# Designing an antibody Fv against a response regulator receiver domain

The target was a response regulator receiver domain-containing protein from Erythrobacteraceae, and the sequence used may represent just one domain.

Target sequence: MKILIVEDEALIALNIRDVLEDCGHQVVEIADDEPSALLAATHYRPDLALVDMRLAGGDSGLEVARKISAMGVAVIFATGNCPGKLVNEVAIGCLHKPLSDAQIVAGVAIAEAVVSEAPPPPPPPGMHMFQ

Starting Fv: VH: EVQLVESGGGLVQPGGSLRLSCATSGYTISLYINHWMRQAPGKGLEWVAGILALAGLKSYADSVKGRFTISVDKSKNTLYLQMNSLRAEDTAVYYCAREAKRRYSLGLFYIDVWGQGTLVTVSS VL: DIQMTQSPSSLSASVGDRVTITCRASQDINKKLNWYQQKPGKAPKLLIYYADKLQSGVPSRFSGSGSGTDYTLTISSLQPEDFATYYCQQDNIGPLTFGAGTKVEIK

The site spanned two helical stretches, Leu38 to Tyr44 and Lys67 to Met71, along with nearby loop and strand residues including Lys2, Arg45, Asp47 and Asn88. At the start, VH CDR-H2 lay against Leu38, Lys67 and Met71, while VH Glu99 and VL Lys32 formed salt bridges with Arg45 and Asp47, respectively.

Binder residues carry a VH or VL label and are numbered sequentially along each chain; unlabelled residues are the target's. All structures and the effects of all substitutions were computed, not measured.

## Trial 1: VH phenylalanine 109 to tyrosine, VL asparagine 30 to leucine

Predicted binding improved, and both substitutions were kept. VH Tyr109 lay against Arg45, as phenylalanine had. VL Leu30 packed against Lys2, which asparagine had only grazed. Lysine's hydrocarbon stem can suit a nonpolar neighbour, though either change could have supplied the gain.

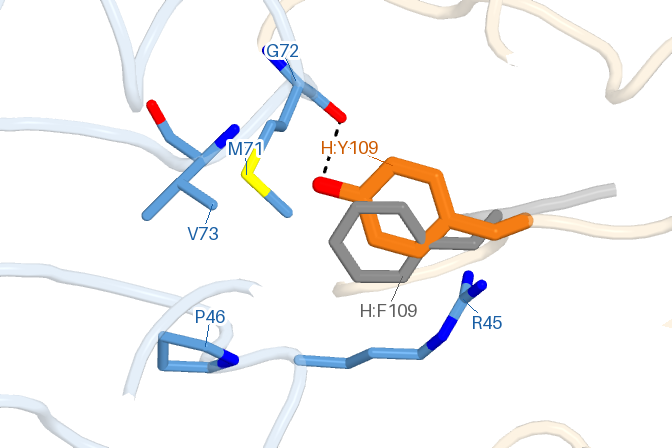
VH phenylalanine 109 to tyrosine near Arg45 and Pro46, with the old side chain gray, the new one orange and target residues blue. Only one of the repeated predictions is pictured each time, with dashes for its possible hydrogen bonds; some don't hold up in repeat predictions, and the text doesn't count them.

## Trial 2: VH arginine 103 to asparagine, VL leucine 96 to glutamine

This pair reduced predicted binding and was dropped. VH Arg103 had hydrogen-bonded to the Asn88 backbone and rested against Glu89; the shorter asparagine merely brushed Glu117. VL position 96 stayed marginal to Arg45, making arginine's lost reach the likelier cause.

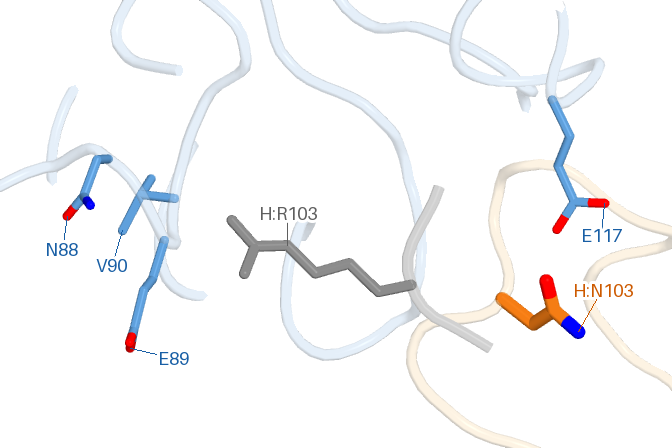
VH arginine 103 to asparagine, with Asn88, Glu89 and Glu117.

## Trial 3: VH arginine 102 to glutamate, VH tyrosine 109 to threonine

Predicted binding was sharply reduced, and neither change was kept. VH Arg102 had made no steady contact, whereas VH Tyr109 had covered Arg45. Losing the ring or reversing the charge could have mattered, but the complex was too uncertain to tell.

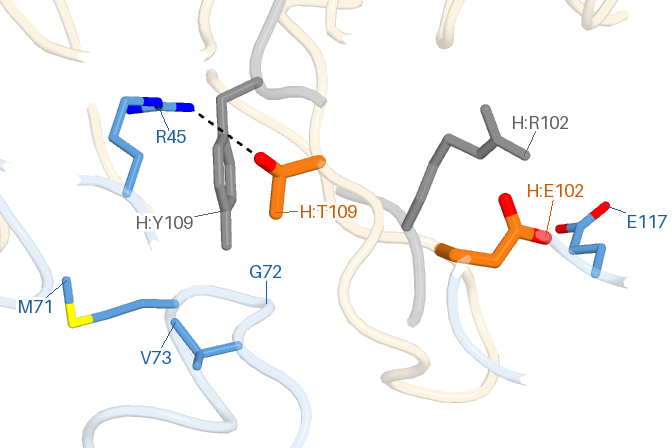
VH tyrosine 109 to threonine and arginine 102 to glutamate, with Arg45, Met71 and Glu117.

## Trial 4: VH serine 105 to tyrosine, VH glycine 107 to histidine

The substitutions reduced predicted binding and were discarded. VH Ser105 had only skimmed Val115, and VH Gly107 likewise Asp47. Bulky rings may have crowded the loop, but no reliable arrangement emerged to confirm this.

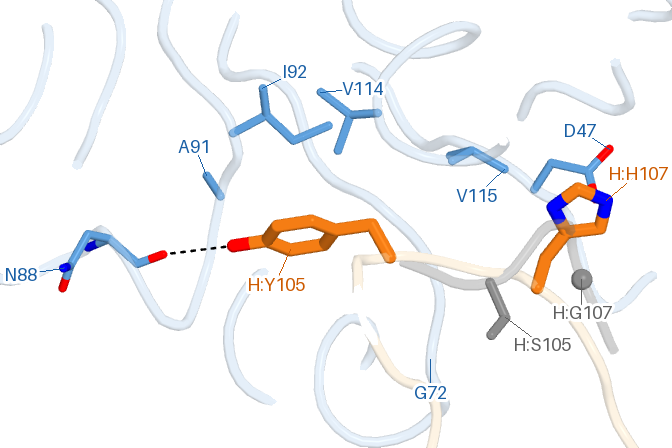
VH glycine 107 to histidine and serine 105 to tyrosine, with Asp47, Gly72 and Val115.

## Trial 5: VH serine 105 to proline

Proline reduced predicted binding, so serine stayed. Serine's faint contact with Val115 explained little, and the variant could not be placed reliably. Proline restricts the backbone and lacks an amide hydrogen, so it may have disturbed the shape of CDR-H3.

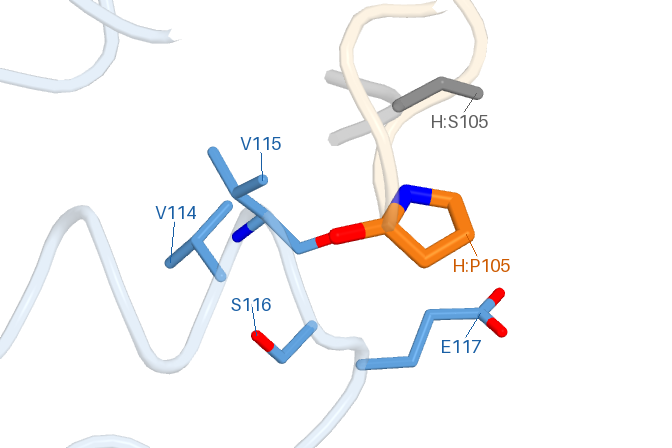
VH serine 105 to proline, with Val114, Val115 and Ser116.

## Trial 6: VH leucine 57 to lysine, VH leucine 106 to isoleucine

A large reduction in predicted binding ruled this pair out. VH Leu57 had packed against Leu38 and Met71, and VH Leu106 against Met1, Asp47 and Val115. The new binding geometry was uncertain, but putting a charge on a nonpolar patch seemed the more disruptive change.

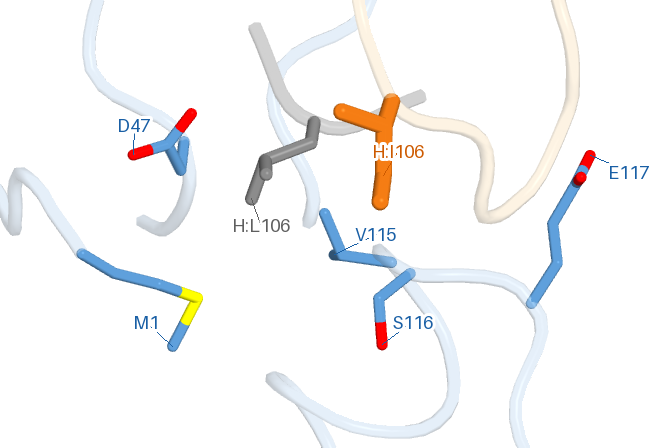
VH leucine 106 to isoleucine, with Met1, Asp47 and Val115.

## Trial 7: VL lysine 32 to arginine, VL glycine 94 to serine

Together these improved predicted binding and entered the best design so far. VL Arg32 preserved the Asp47 salt bridge, added a hydrogen bond to the Arg45 backbone and packed against Lys2, despite their like charges. VL Ser94 kept glycine's backbone pairing with His43 and added packing and hydrogen bonding there. Both plausibly helped by extending existing contacts.

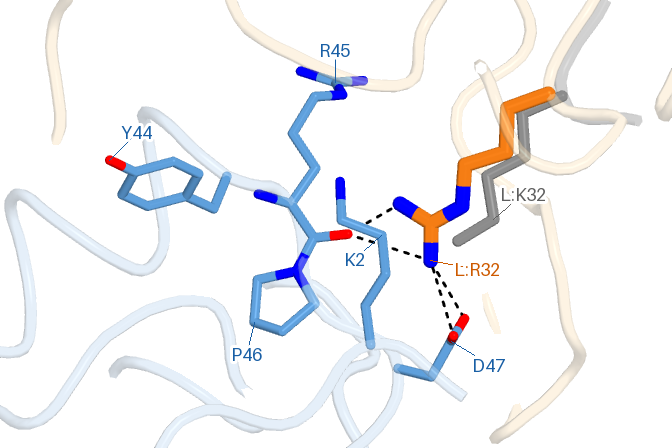
VL lysine 32 to arginine, with Lys2, Arg45 and Asp47.

## Trial 8: VH leucine 57 to tyrosine

Predicted binding was reduced, and leucine was retained. Tyrosine contacted Leu39 and Thr42 in place of Leu38 and Met71, and VL Ser94 lost a hydrogen bond to His43. The original patch apparently suited a compact aliphatic side chain better.

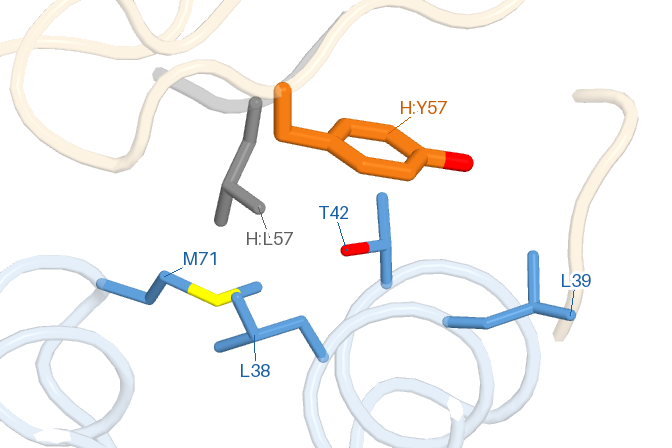
VH leucine 57 to tyrosine, with Leu38, Leu39, Thr42 and Met71.

## Trial 9: VH isoleucine 33 to tryptophan

Tryptophan improved predicted binding and was carried forward. In the best design so far, isoleucine had lacked a steady contact; the larger indole reached Thr42 and Met71, probably filling space between the helices. Elsewhere, VH Tyr104 gained packing with Val115 and VH Ser105 hydrogen-bonded to the Met71 backbone, while VH Leu106 lost its backbone pairing with Val115.

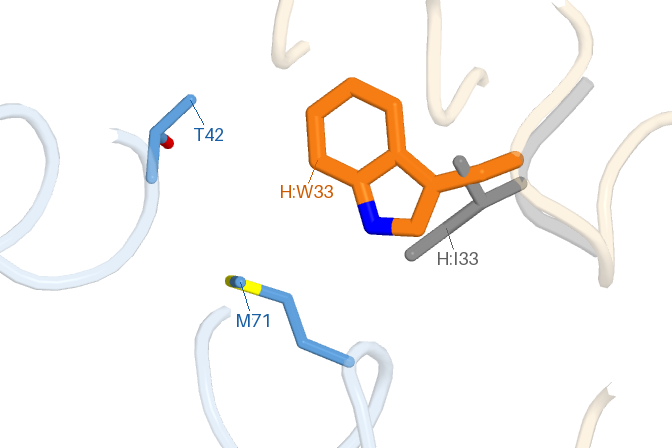
VH isoleucine 33 to tryptophan, with Thr42 and Met71.

## Trial 10: VL aspartate 91 to serine, VL serine 94 to leucine

Predicted binding improved with this pair, and both were adopted. VL Leu94 traded serine's hydrogen bond to Thr42 and packing on His43 for packing on Thr42, keeping the backbone bonds to His43. VL position 91 stayed at the fringe of Arg45. VH Lys101 gained a hydrogen bond to the Ala70 backbone, but VH Trp33 lost Met71. These mixed changes did not clearly explain the gain.

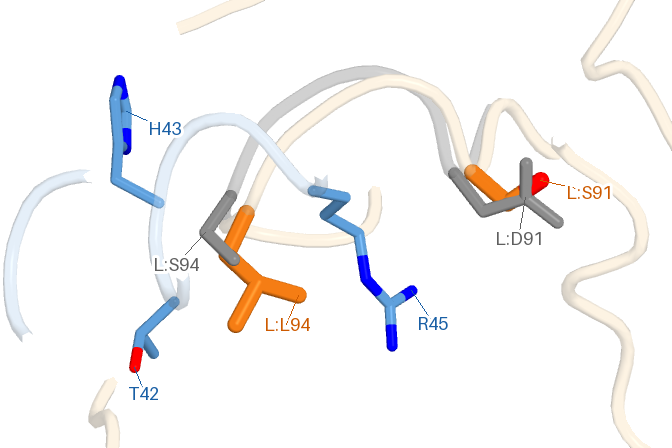
VL serine 94 to leucine and aspartate 91 to serine, with Thr42, His43 and Arg45.

## Trial 11: VH serine 105 to asparagine, VH leucine 106 to isoleucine

Predicted binding was essentially unchanged, so the best design so far stood. VH Asn105 preserved serine's hydrogen bonds to the Met71 and Gly72 backbones, and VH Ile106 still met Val115, though packing on Gly72 and Asp47 lapsed. This tolerance suggested that lysine had been the problem in trial 6, albeit in a different background.

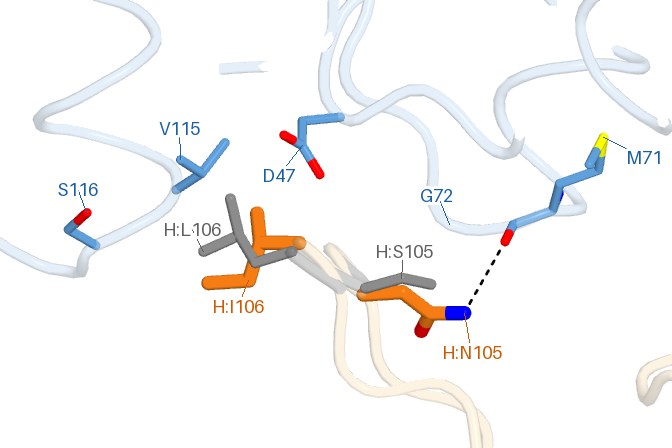
VH serine 105 to asparagine and leucine 106 to isoleucine, with Asp47, Met71, Gly72 and Val115.

## Trial 12: VH tyrosine 104 to glycine, VH leucine 106 to valine

These changes greatly reduced predicted binding and were rejected. VH Tyr104 had covered Ala74, Val114 and Val115, which glycine could not do, and CDR-H2 lost contacts with Leu38, Lys67 and Ala70. VH Val106 retained leucine's partners, pointing to the missing ring as the likelier cause.

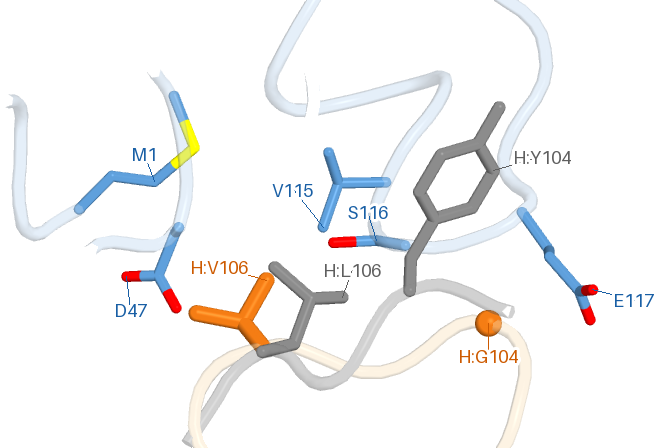
VH tyrosine 104 to glycine and leucine 106 to valine, with Asp47, Val115 and Glu117, the old binder overlaid on the new pose.

## Trial 13: VH leucine 54 to tyrosine, VL arginine 32 to histidine

The result was a steep reduction in predicted binding, and both were set aside. VH Tyr54 still touched Ala70. VL His32, shorter and mostly uncharged, lost the Asp47 salt bridge and Lys2 packing, a plausible cause. VH Ser105 also lost its hydrogen bonds to Met71 and Gly72.

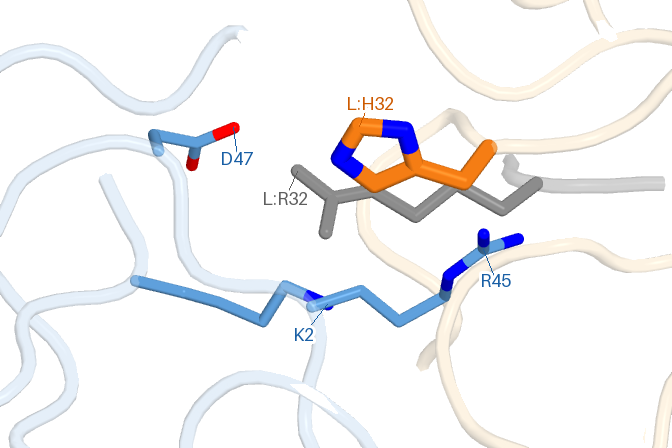
VL arginine 32 to histidine, with Lys2, Arg45 and Asp47.

## Trial 14: VH lysine 101 to leucine, VH tyrosine 104 to phenylalanine

Predicted binding was markedly reduced, so neither was taken forward. VH Leu101 packed against Met71 but gave up lysine's hydrogen bond to Ala70. VH Phe104 kept Ala74 but left Val114 and Val115 for Gly72 and Val73. Either the lost amine or the lost hydroxyl could have been responsible.

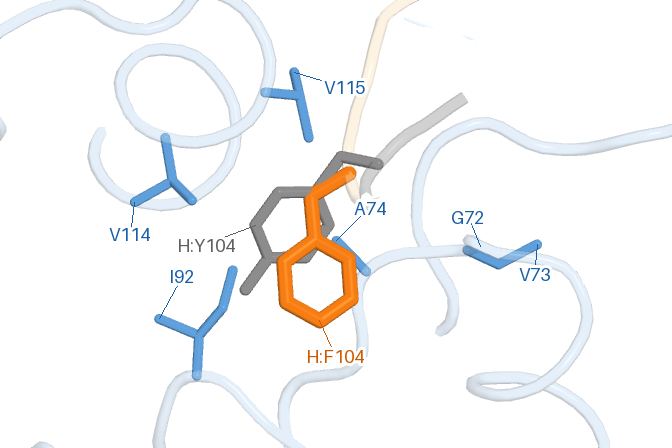
VH tyrosine 104 to phenylalanine, with Gly72, Val73, Ala74, Val114 and Val115.

## Trial 15: VH tyrosine 104 to asparagine

This substitution alone strongly reduced predicted binding, and tyrosine remained. Asparagine touched Ala74 and paired with the Gly72 backbone but missed Val114 and Val115, while VH Arg103 lost its bond to Asn88. Glycine and phenylalanine had also lost the valine packing, suggesting that tyrosine's full length mattered.

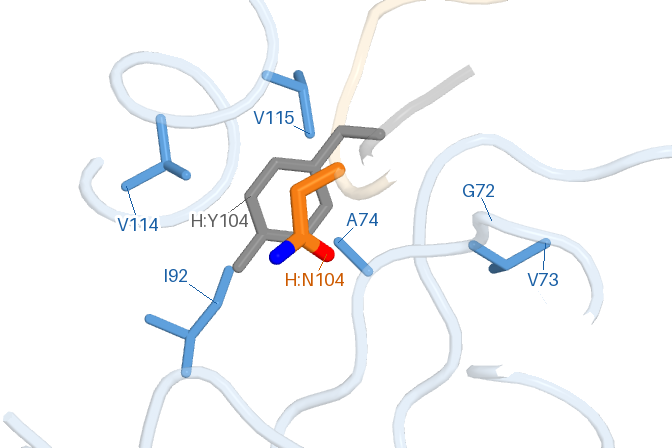
VH tyrosine 104 to asparagine, with Gly72, Ala74, Val114 and Val115.

## Trial 16: VH serine 59 to asparagine, VL serine 91 to arginine

Predicted binding was reduced, and the pair was not adopted. Both serines had been peripheral. VH Asn59 packed against Thr42, and VL Arg91 hydrogen-bonded to the Thr42 and His43 backbones but placed positive charge beside Arg45. Repulsion there, or the loss of CDR-H3 bonds to Ala70 and Asn88, may have outweighed the new contacts.

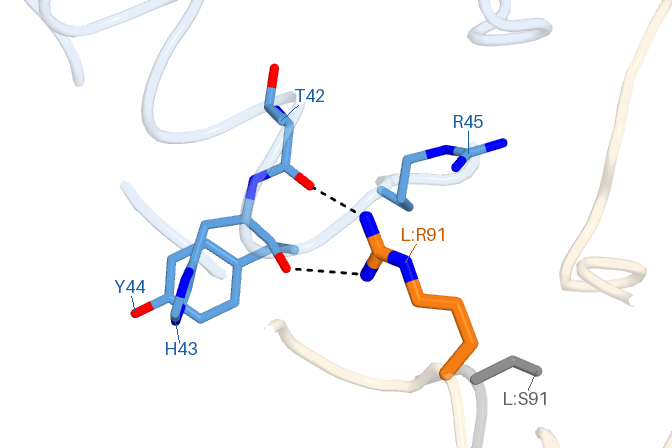
VL serine 91 to arginine, with Thr42, His43 and Arg45.

## The final design

The best design overall came from trial 10, with a confidently modelled interface and predicted binding much improved over the start. Its new residues were VH Trp33 and Tyr109, and VL Leu30, Arg32, Ser91 and Leu94.

Final Fv: VH: EVQLVESGGGLVQPGGSLRLSCATSGYTISLYWNHWMRQAPGKGLEWVAGILALAGLKSYADSVKGRFTISVDKSKNTLYLQMNSLRAEDTAVYYCAREAKRRYSLGLYYIDVWGQGTLVTVSS VL: DIQMTQSPSSLSASVGDRVTITCRASQDILKRLNWYQQKPGKAPKLLIYYADKLQSGVPSRFSGSGSGTDYTLTISSLQPEDFATYYCQQSNILPLTFGAGTKVEIK

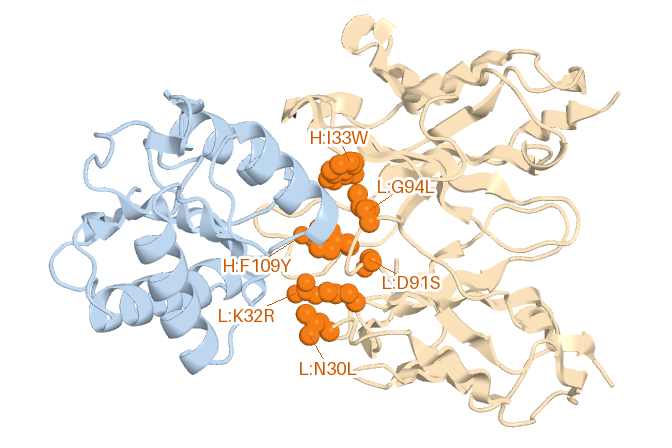
The final complex, with the target pale blue, the binder pale orange and side chains that differ from the start as orange spheres.

## What the predictions favored

Single substitutions gave the clearest guidance: tyrosine at VH 104 to span Ala74, Val114 and Val115, tryptophan at VH 33 to reach Thr42, and leucine at VH 57 against Leu38.

Paired substitutions more tentatively favored long basic side chains at VH 101 and 103 for the Ala70 and Asn88 backbones, arginine at VL 32 for Asp47, and leucines at VL 30 and 94 for Lys2 and Thr42. Arg45 was met by an aromatic ring at VH 109 and by VH Glu99, which was never varied. A small polar residue suited VH 105, and leucine or isoleucine suited VH 106.

The predictions argued against shortening VH Tyr104, placing proline at VH 105 or placing tyrosine at VH 57. With less certainty, they also disfavored bulky rings at VH 105 and 107, lysine at VH 57, and positive charge at VL 91 beside Arg45.